# A nanobody against an HxlR family transcriptional regulator

The starting design was a 126-residue nanobody (VHH) modelled against an HxlR family transcriptional regulator from Bacteroidota. Nothing was measured experimentally: all structures and binding effects here are computational predictions.

Target sequence: MNYVIKPSFRSGCSVSTSLDLLGDKWSLLIIRDIFLHRNTFSQFLKESPEGIATNILTDRLKKLRAFGVIDFIQKSADKKIKSFYLTQKGIDLYPVLYGFHNWSIKHVDYEKHEVVENTLKANEGKSDTEIIQSAQEEYMNYRKDEFGF

Starting binder: QVQLVESGGGLVQAGDSLRLSCAASGRTVNPVAMAWFRQAPGKEREFVAAILWDSGTTYYADSVRGRFTISKDNAKNTVNLRMNSLKSEDTAIYYCAAIRILLFGNVKEAFGYQYWGQGTQVTVSS

Predicted structure:
Amino acid sequence: MNYVIKPSFRSGCSVSTSLDLLGDKWSLLIIRDIFLHRNTFSQFLKESPEGIATNILTDRLKKLRAFGVIDFIQKSADKKIKSFYLTQKGIDLYPVLYGFHNWSIKHVDYEKHEVVENTLKANEGKSDTEIIQSAQEEYMNYRKDEFGF
Amino acid sequence: QVQLVESGGGLVQAGDSLRLSCAASGRTVNPVAMAWFRQAPGKEREFVAAILWDSGTTYYADSVRGRFTISKDNAKNTVNLRMNSLKSEDTAIYYCAAIRILLFGNVKEAFGYQYWGQGTQVTVSS
């Protein structure tokens, strides 16, 4: 893939730089969806619960690919359907998603009883590092099976 | 290719019992959670029951609580759904599903599940 962009960053602050790339309502949710094995445009439209519009999805996929967070292949004889995957740069965003999850369940007042219970029971005795690494390894194994790398 | 395989569906009478089984293989062995969902014609897929693999904690939809029992067999890598006192409203395709990454999810929501079986038909006649 011959895409290299030189985005104009607002400052030298690393947090600001990350937000210039990822700081919209949709980019991290698309990454979440790919971790959950959603790989096609149709799956992002139909299966994601937040209801992204087609024009926004098109734009965000182009942006994420341009930054090297995602890429795609056409892995069957049908060359019309793109199957998106996370690059290592994309996989390295899992701790960011994990951080948003932990922050919101602690600080945001919304109905979350079952989410908290599910995660606590499922992860009993595991450190944050173990949880993050296990999820990244699971996705890498899935990518190897489905994409060959 | 197919890592979850459901079995045990069929045609039964109202009031009967039925047992579904789901065999896990490959990436679905030792999951974080497994569940049954169902989809009746013209309706959206709905949650039936789930089990957290390590703790054995179970969850049920209100419509099946007290009638259905989810269980697992670690040695066989299977999850089962025993369905008692079946009603015509239980008619649906039943899908087995598994979670390997649980960051984003209520175990009662289909969106959180990464692996899905092809489904088995349950038909309850009155």

Residues are numbered sequentially along each chain, not by an antibody scheme. The binder sat on the target mainly through CDR3. Its I101, L103 and F104 lay against a largely hydrophobic helical surface around target Y94, while its F111 rested among target R32, D33, L36, R38, E47, S48 and P49. Binder R100 and K108 formed salt bridges with target E138 and E114, respectively. CDR2 met target E117, N118 and K121, and R27 of CDR1 paired with target D145.

Every replacement below was made in the binder, on the best design up to that point, called the baseline.

## CDR3 and neighbouring CDR2

For L103→S in CDR3, the prediction was that binding stayed flat. The leucine had lain against target Y94, L97, Y98 and H101, whereas the small, polar serine reached only L36. Binder I101 also picked up target L36, which may have offset part of the loss. The starting design remained the baseline.

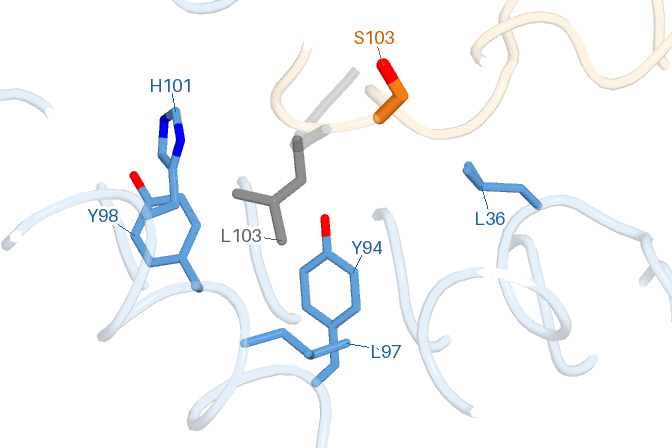
L103→S with target L36, Y94, L97, Y98 and H101, showing the old side chain in gray, the new one in orange and target residues in blue. Each close-up shows one of several predicted models, with close polar atoms joined by dashes; some don't hold up in repeat predictions, and the text doesn't count them.

With F111→D in CDR3, the binder was predicted to hold the target far less firmly. Aspartate kept the backbone hydrogen bond to target R38 but lost all of the ring's packing. It also brought a negative charge to a site lined by target D33 and E47, so lost packing and repulsion probably both contributed. F111 was retained.

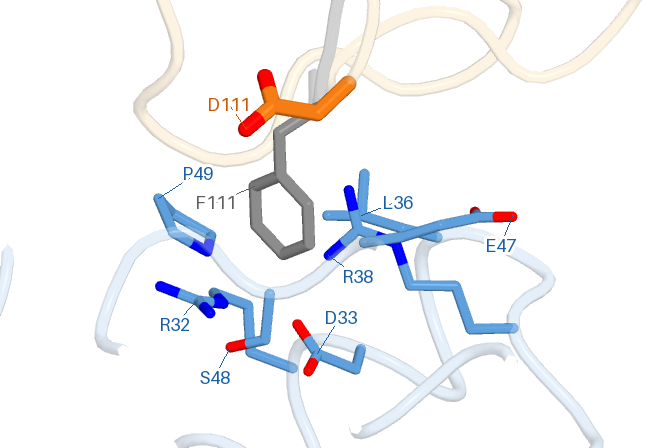
F111→D with target R32, D33, L36, R38, E47, S48 and P49.

As a result of R100→Y in CDR3, predicted affinity increased. Tyrosine still lay against target E138 but gave up the arginine's salt bridge, and binder R27 paired with E138 instead. Binder Q1 and L52 also gained contacts with target D145 and A122, respectively. An uncharged side chain here may have left the glutamate free for R27. This design became the baseline.

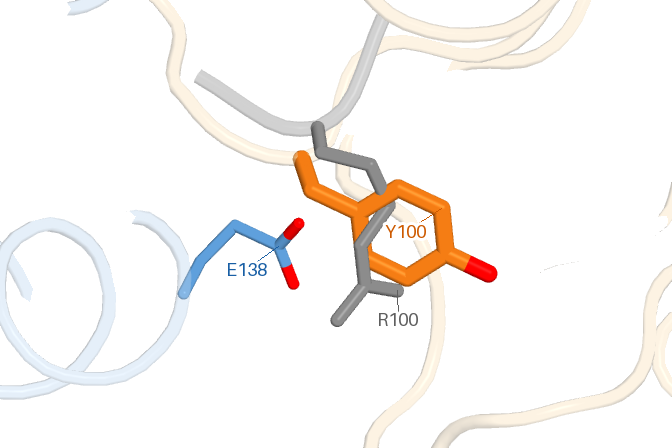
R100→Y with target E138.

With I101→S in CDR3, the modelled binder appeared to bind just as tightly. Serine kept the contacts with target A135 and E138 but lost those with F35, Y94 and Y139. Binder F104 meanwhile settled against target Y94, L97 and H101, suggesting that one hydrophobic residue in this loop could cover for another. The baseline kept I101.

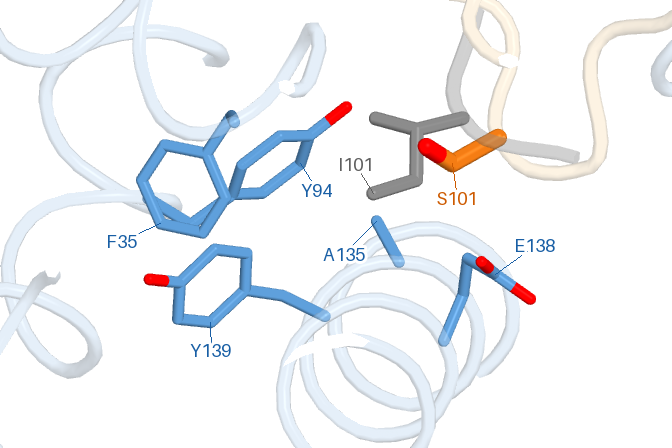
I101→S with target F35, Y94, A135, E138 and Y139.

Computationally, the binder carrying Y59→A in CDR2 bound comparably to the baseline. Tyrosine had touched and hydrogen-bonded to target N118, while alanine made no lasting contact. That bond evidently contributed little, and the replacement was not carried forward.

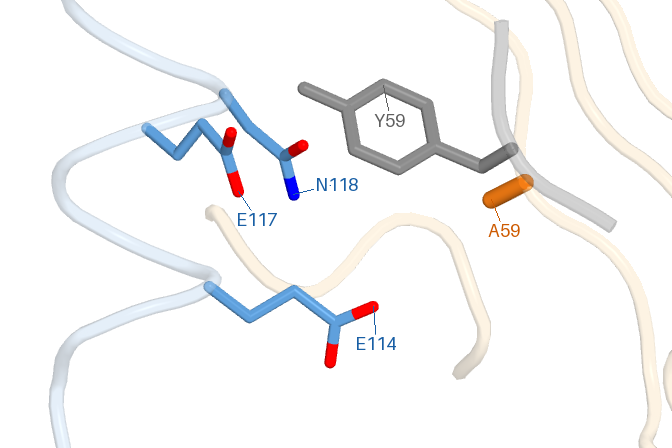
Y59→A with target E114, E117 and N118.

## The target's H37–R38 loop and the helix around E138

The call for F111→D together with Y113→W, both in CDR3, was that predicted binding fell steeply. The binder could not be placed reliably, so its new contacts were unknown. In the baseline, F111 had filled its site beside target R38, which Y113 only grazed. F111→D alone had already been very damaging and could account for the result, leaving the tryptophan's effect unresolved. Neither was kept.

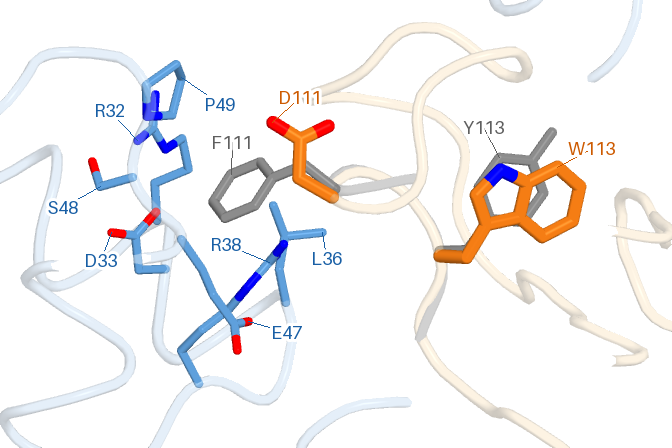
F111→D and Y113→W with target R32, D33, L36, R38, E47, S48 and P49.

With Q114→R in CDR3, the binder held the target much less firmly in the model. Glutamine had rested on target L36 and H37. Arginine hydrogen-bonded to the H37 backbone but left L36 and came close to target R38. Repulsion between the two positive charges is a likely cause of the drop, and Q114 stayed.

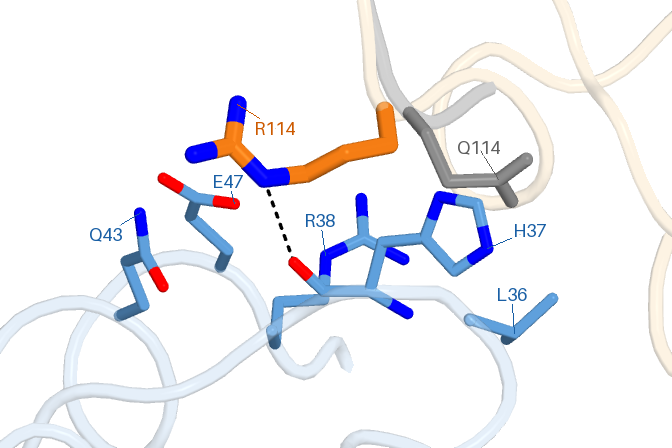
Q114→R with target L36, H37, R38, Q43 and E47, the old binder overlaid on the new pose.

After R27→P in CDR1, predicted affinity decreased sharply. Arginine had bridged target E138 and D145 and leaned on N141, whereas proline made no stable contact. This acidic patch probably needed the long, positive side chain, although proline may also have constrained the loop. The baseline kept R27.

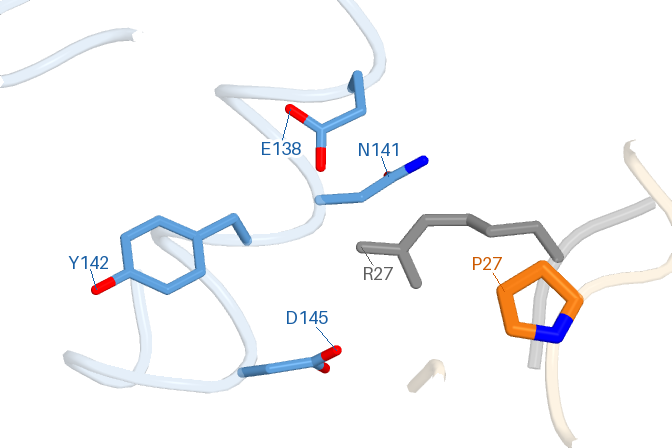
R27→P with target E138, N141, Y142 and D145.

With S55→A in CDR2 and Y113→R in CDR3, the modelled binder appeared to bind far less tightly. Position 55 only brushed the target before and after. R113 reached target H37 and Q43 and formed a salt bridge with E47. Elsewhere, however, binder I101 lost target F35 and Y94, and binder G105 lost its backbone hydrogen bond to target N118. The new pairing may have pulled CDR3 out of place, but neither replacement was tested alone. Both were dropped.

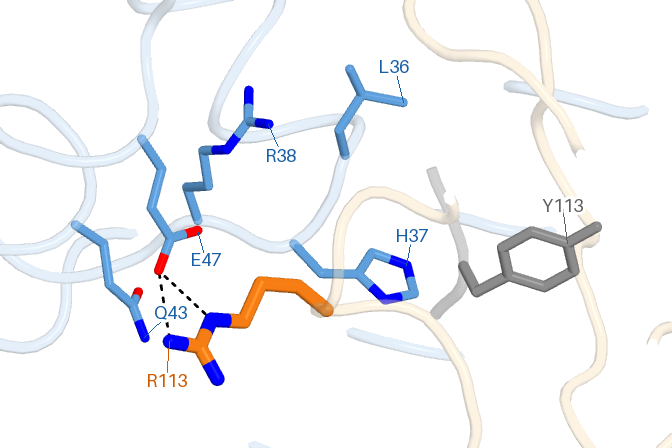
Y113→R with target L36, H37, R38, Q43 and E47, the old binder overlaid on the new pose.

Computationally, the binder with F104→Q in CDR3 bound about as well as the baseline. In this comparison the phenylalanine touched only target P49, and glutamine merely skimmed L36. The ring's partners varied between models, suggesting that it had no fixed seat to lose. F104 remained.

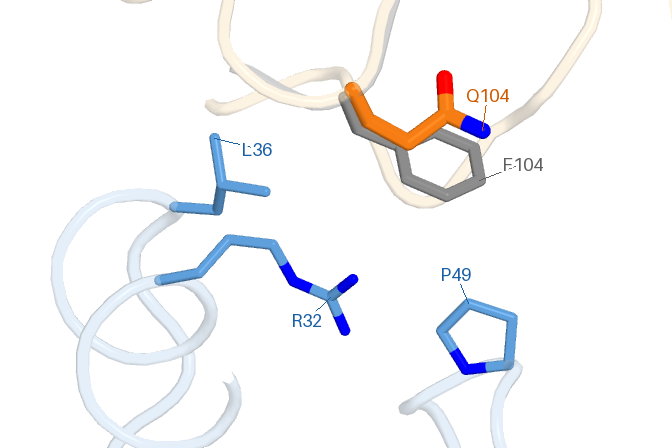
F104→Q with target R32, L36 and P49.

For Y115→H in CDR3, predicted binding was level. The smaller ring still lay against target H37 but lost tyrosine's hydrogen bond to E138, a residue that binder R27 now pressed against as well as bridging. The hydrogen bond seemed dispensable, and the baseline was unchanged.

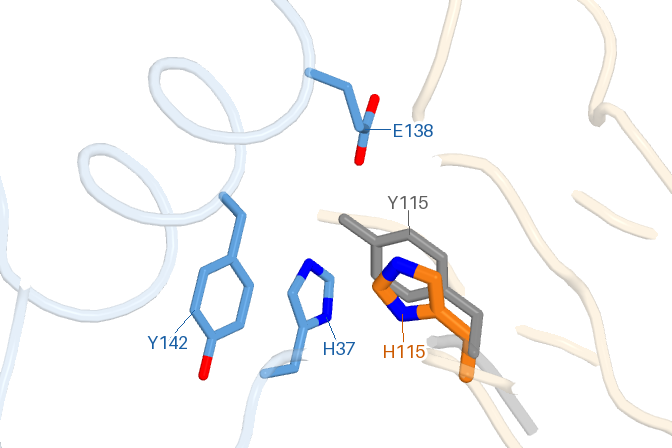
Y115→H with target H37, E138 and Y142.

## The target surface from N118 to K126

With L52→F in CDR2, the binder was predicted to hold the target just as firmly. The larger side chain added target N118 to leucine's contacts with K121 and A122, but binder Y59 lost its hold on N118. This looked like an exchange of contacts with no net gain, and L52 stayed.

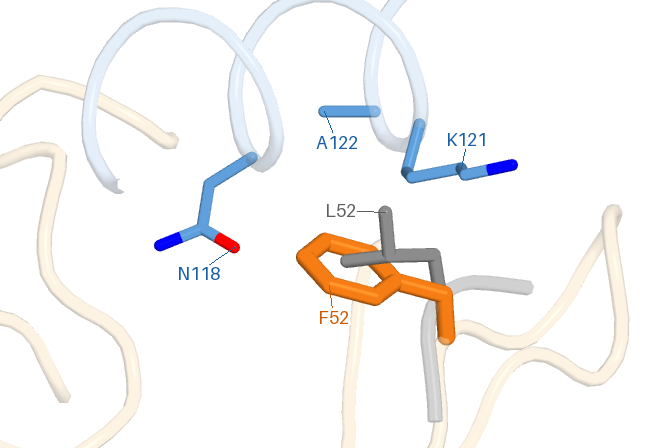
L52→F with target N118, K121 and A122.

Following D54→H in CDR2, predicted affinity held. The salt bridge to target K126 gave way to contact with E124 and a hydrogen bond to its backbone. This target loop apparently accepted either polar arrangement. Histidine was not adopted.

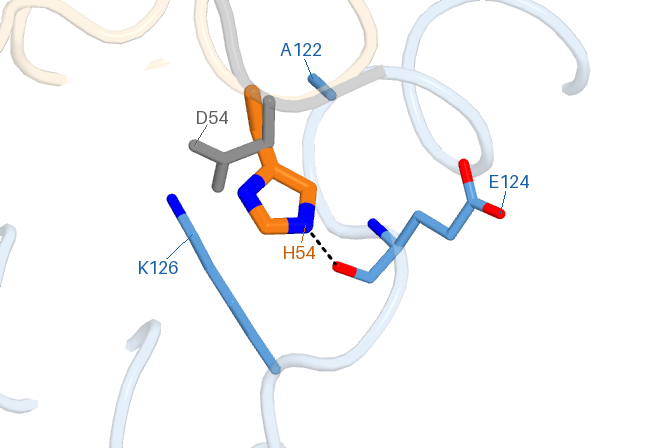
D54→H with target A122, E124 and K126.

With D54→S in CDR2 and L102→W in CDR3, the modelled binder appeared to bind more tightly. Leucine had only grazed target Y94, T119 and A122. Tryptophan lay against N118, T119 and A122 and hydrogen-bonded to T119, while its backbone bonded to Y94. Serine traded the K126 salt bridge for contact with target E124, and binder S55 gained a hydrogen bond to the backbone of target K121. Better filling by the large indole ring is plausible, but the effects of the two replacements were not separated. Both entered the baseline.

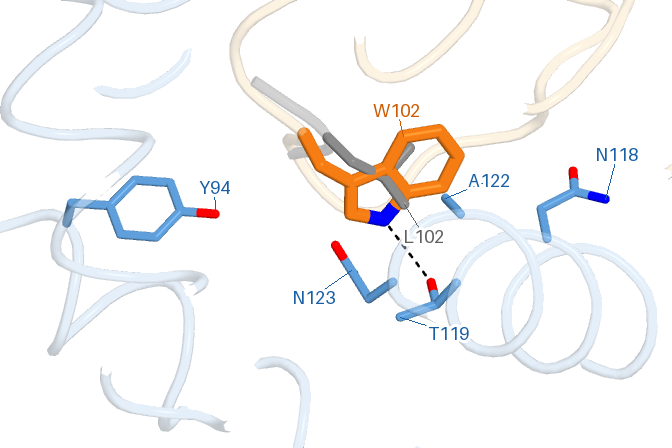
L102→W with target Y94, N118, T119, A122 and N123.

## CDR3 against target E138 and L36

Computationally, the binder carrying Y100→L in CDR3 bound on a par with the baseline. Leucine rested on target E138 as tyrosine had, although binder Y115 lost its hydrogen bond to that residue. An aromatic ring therefore seemed unnecessary at position 100. The baseline kept the tyrosine.

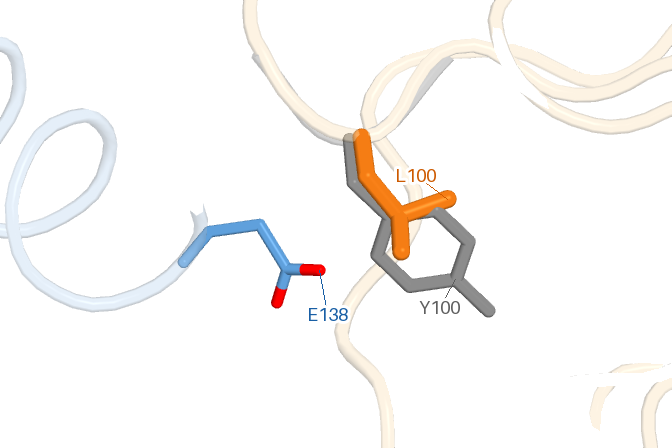
Y100→L with target E138.

The call for G105→L in CDR3 was that predicted binding went up. Glycine had been in faint contact with target V115 and N118, and leucine extended this, just as faintly, to R32 and L36. Binder L52 also gained target N118. These light contacts do not clearly explain the gain, though leucine may have filled a gap or steadied the loop. The replacement joined the baseline.

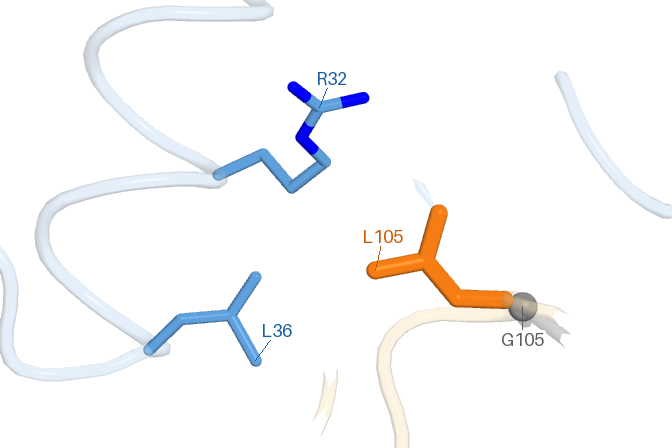
G105→L with target R32 and L36.

With Y100→F in CDR3, the binder held the target equally firmly in the model. The ring stayed against target E138 and no other contact changed, so the hydroxyl seemed to add little. Y100 was retained.

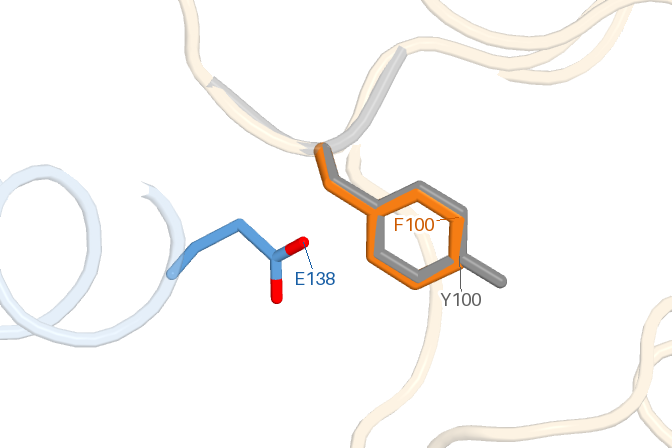
Y100→F with target E138.

After Q114→G in CDR3, predicted affinity was steady. Glycine lost the packing on target L36 and H37 and the hydrogen bond to the F35 backbone, but kept its own backbone bond to H37. Binder Y115 gained contacts with target E138 and Y142. Losing this side chain was thus tolerated where arginine had not been, consistent with repulsion from target R38. Q114 stayed.

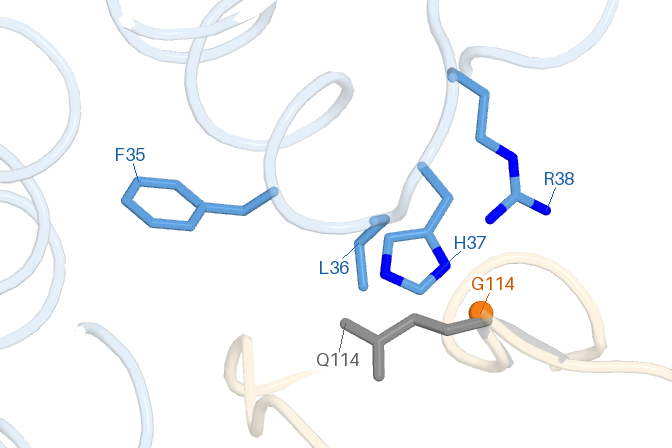
Q114→G with target F35, L36, H37 and R38.

## The interface as a whole

The best design carried D54→S, R100→Y, L102→W and G105→L. It was predicted to bind far better than the starting design, and its interface was modelled with confidence.

Final binder: QVQLVESGGGLVQAGDSLRLSCAASGRTVNPVAMAWFRQAPGKEREFVAAILWSSGTTYYADSVRGRFTISKDNAKNTVNLRMNSLKSEDTAIYYCAAIYIWLFLNVKEAFGYQYWGQGTQVTVSS

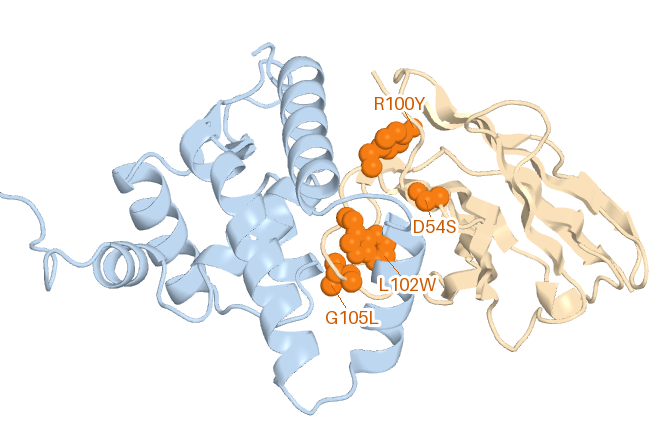
The final complex, with the target in pale blue, the binder in pale orange and side chains that differ from the start as orange spheres.

The predictions favored two anchors on the binder: an aromatic F111 in the site formed by target D33, L36, R38 and E47–P49, and a positive R27 against target E138 and D145. They also favored an uncharged, bulky residue at binder position 100, where tyrosine, leucine and phenylalanine performed alike, and leucine over glycine at 105. Tryptophan at 102, against target N118, T119 and A122, was favored in combination with serine at 54.

Binder I101, L103 and F104 covered the hydrophobic surface around target Y94, yet each could individually become polar with little predicted cost. Positions 52, 54, 59 and 115 also tolerated the alternatives tried. The predictions argued against an acid at 111, proline in place of R27, arginine at 114 beside target R38, and the combination of A55 with R113, despite its added salt bridge.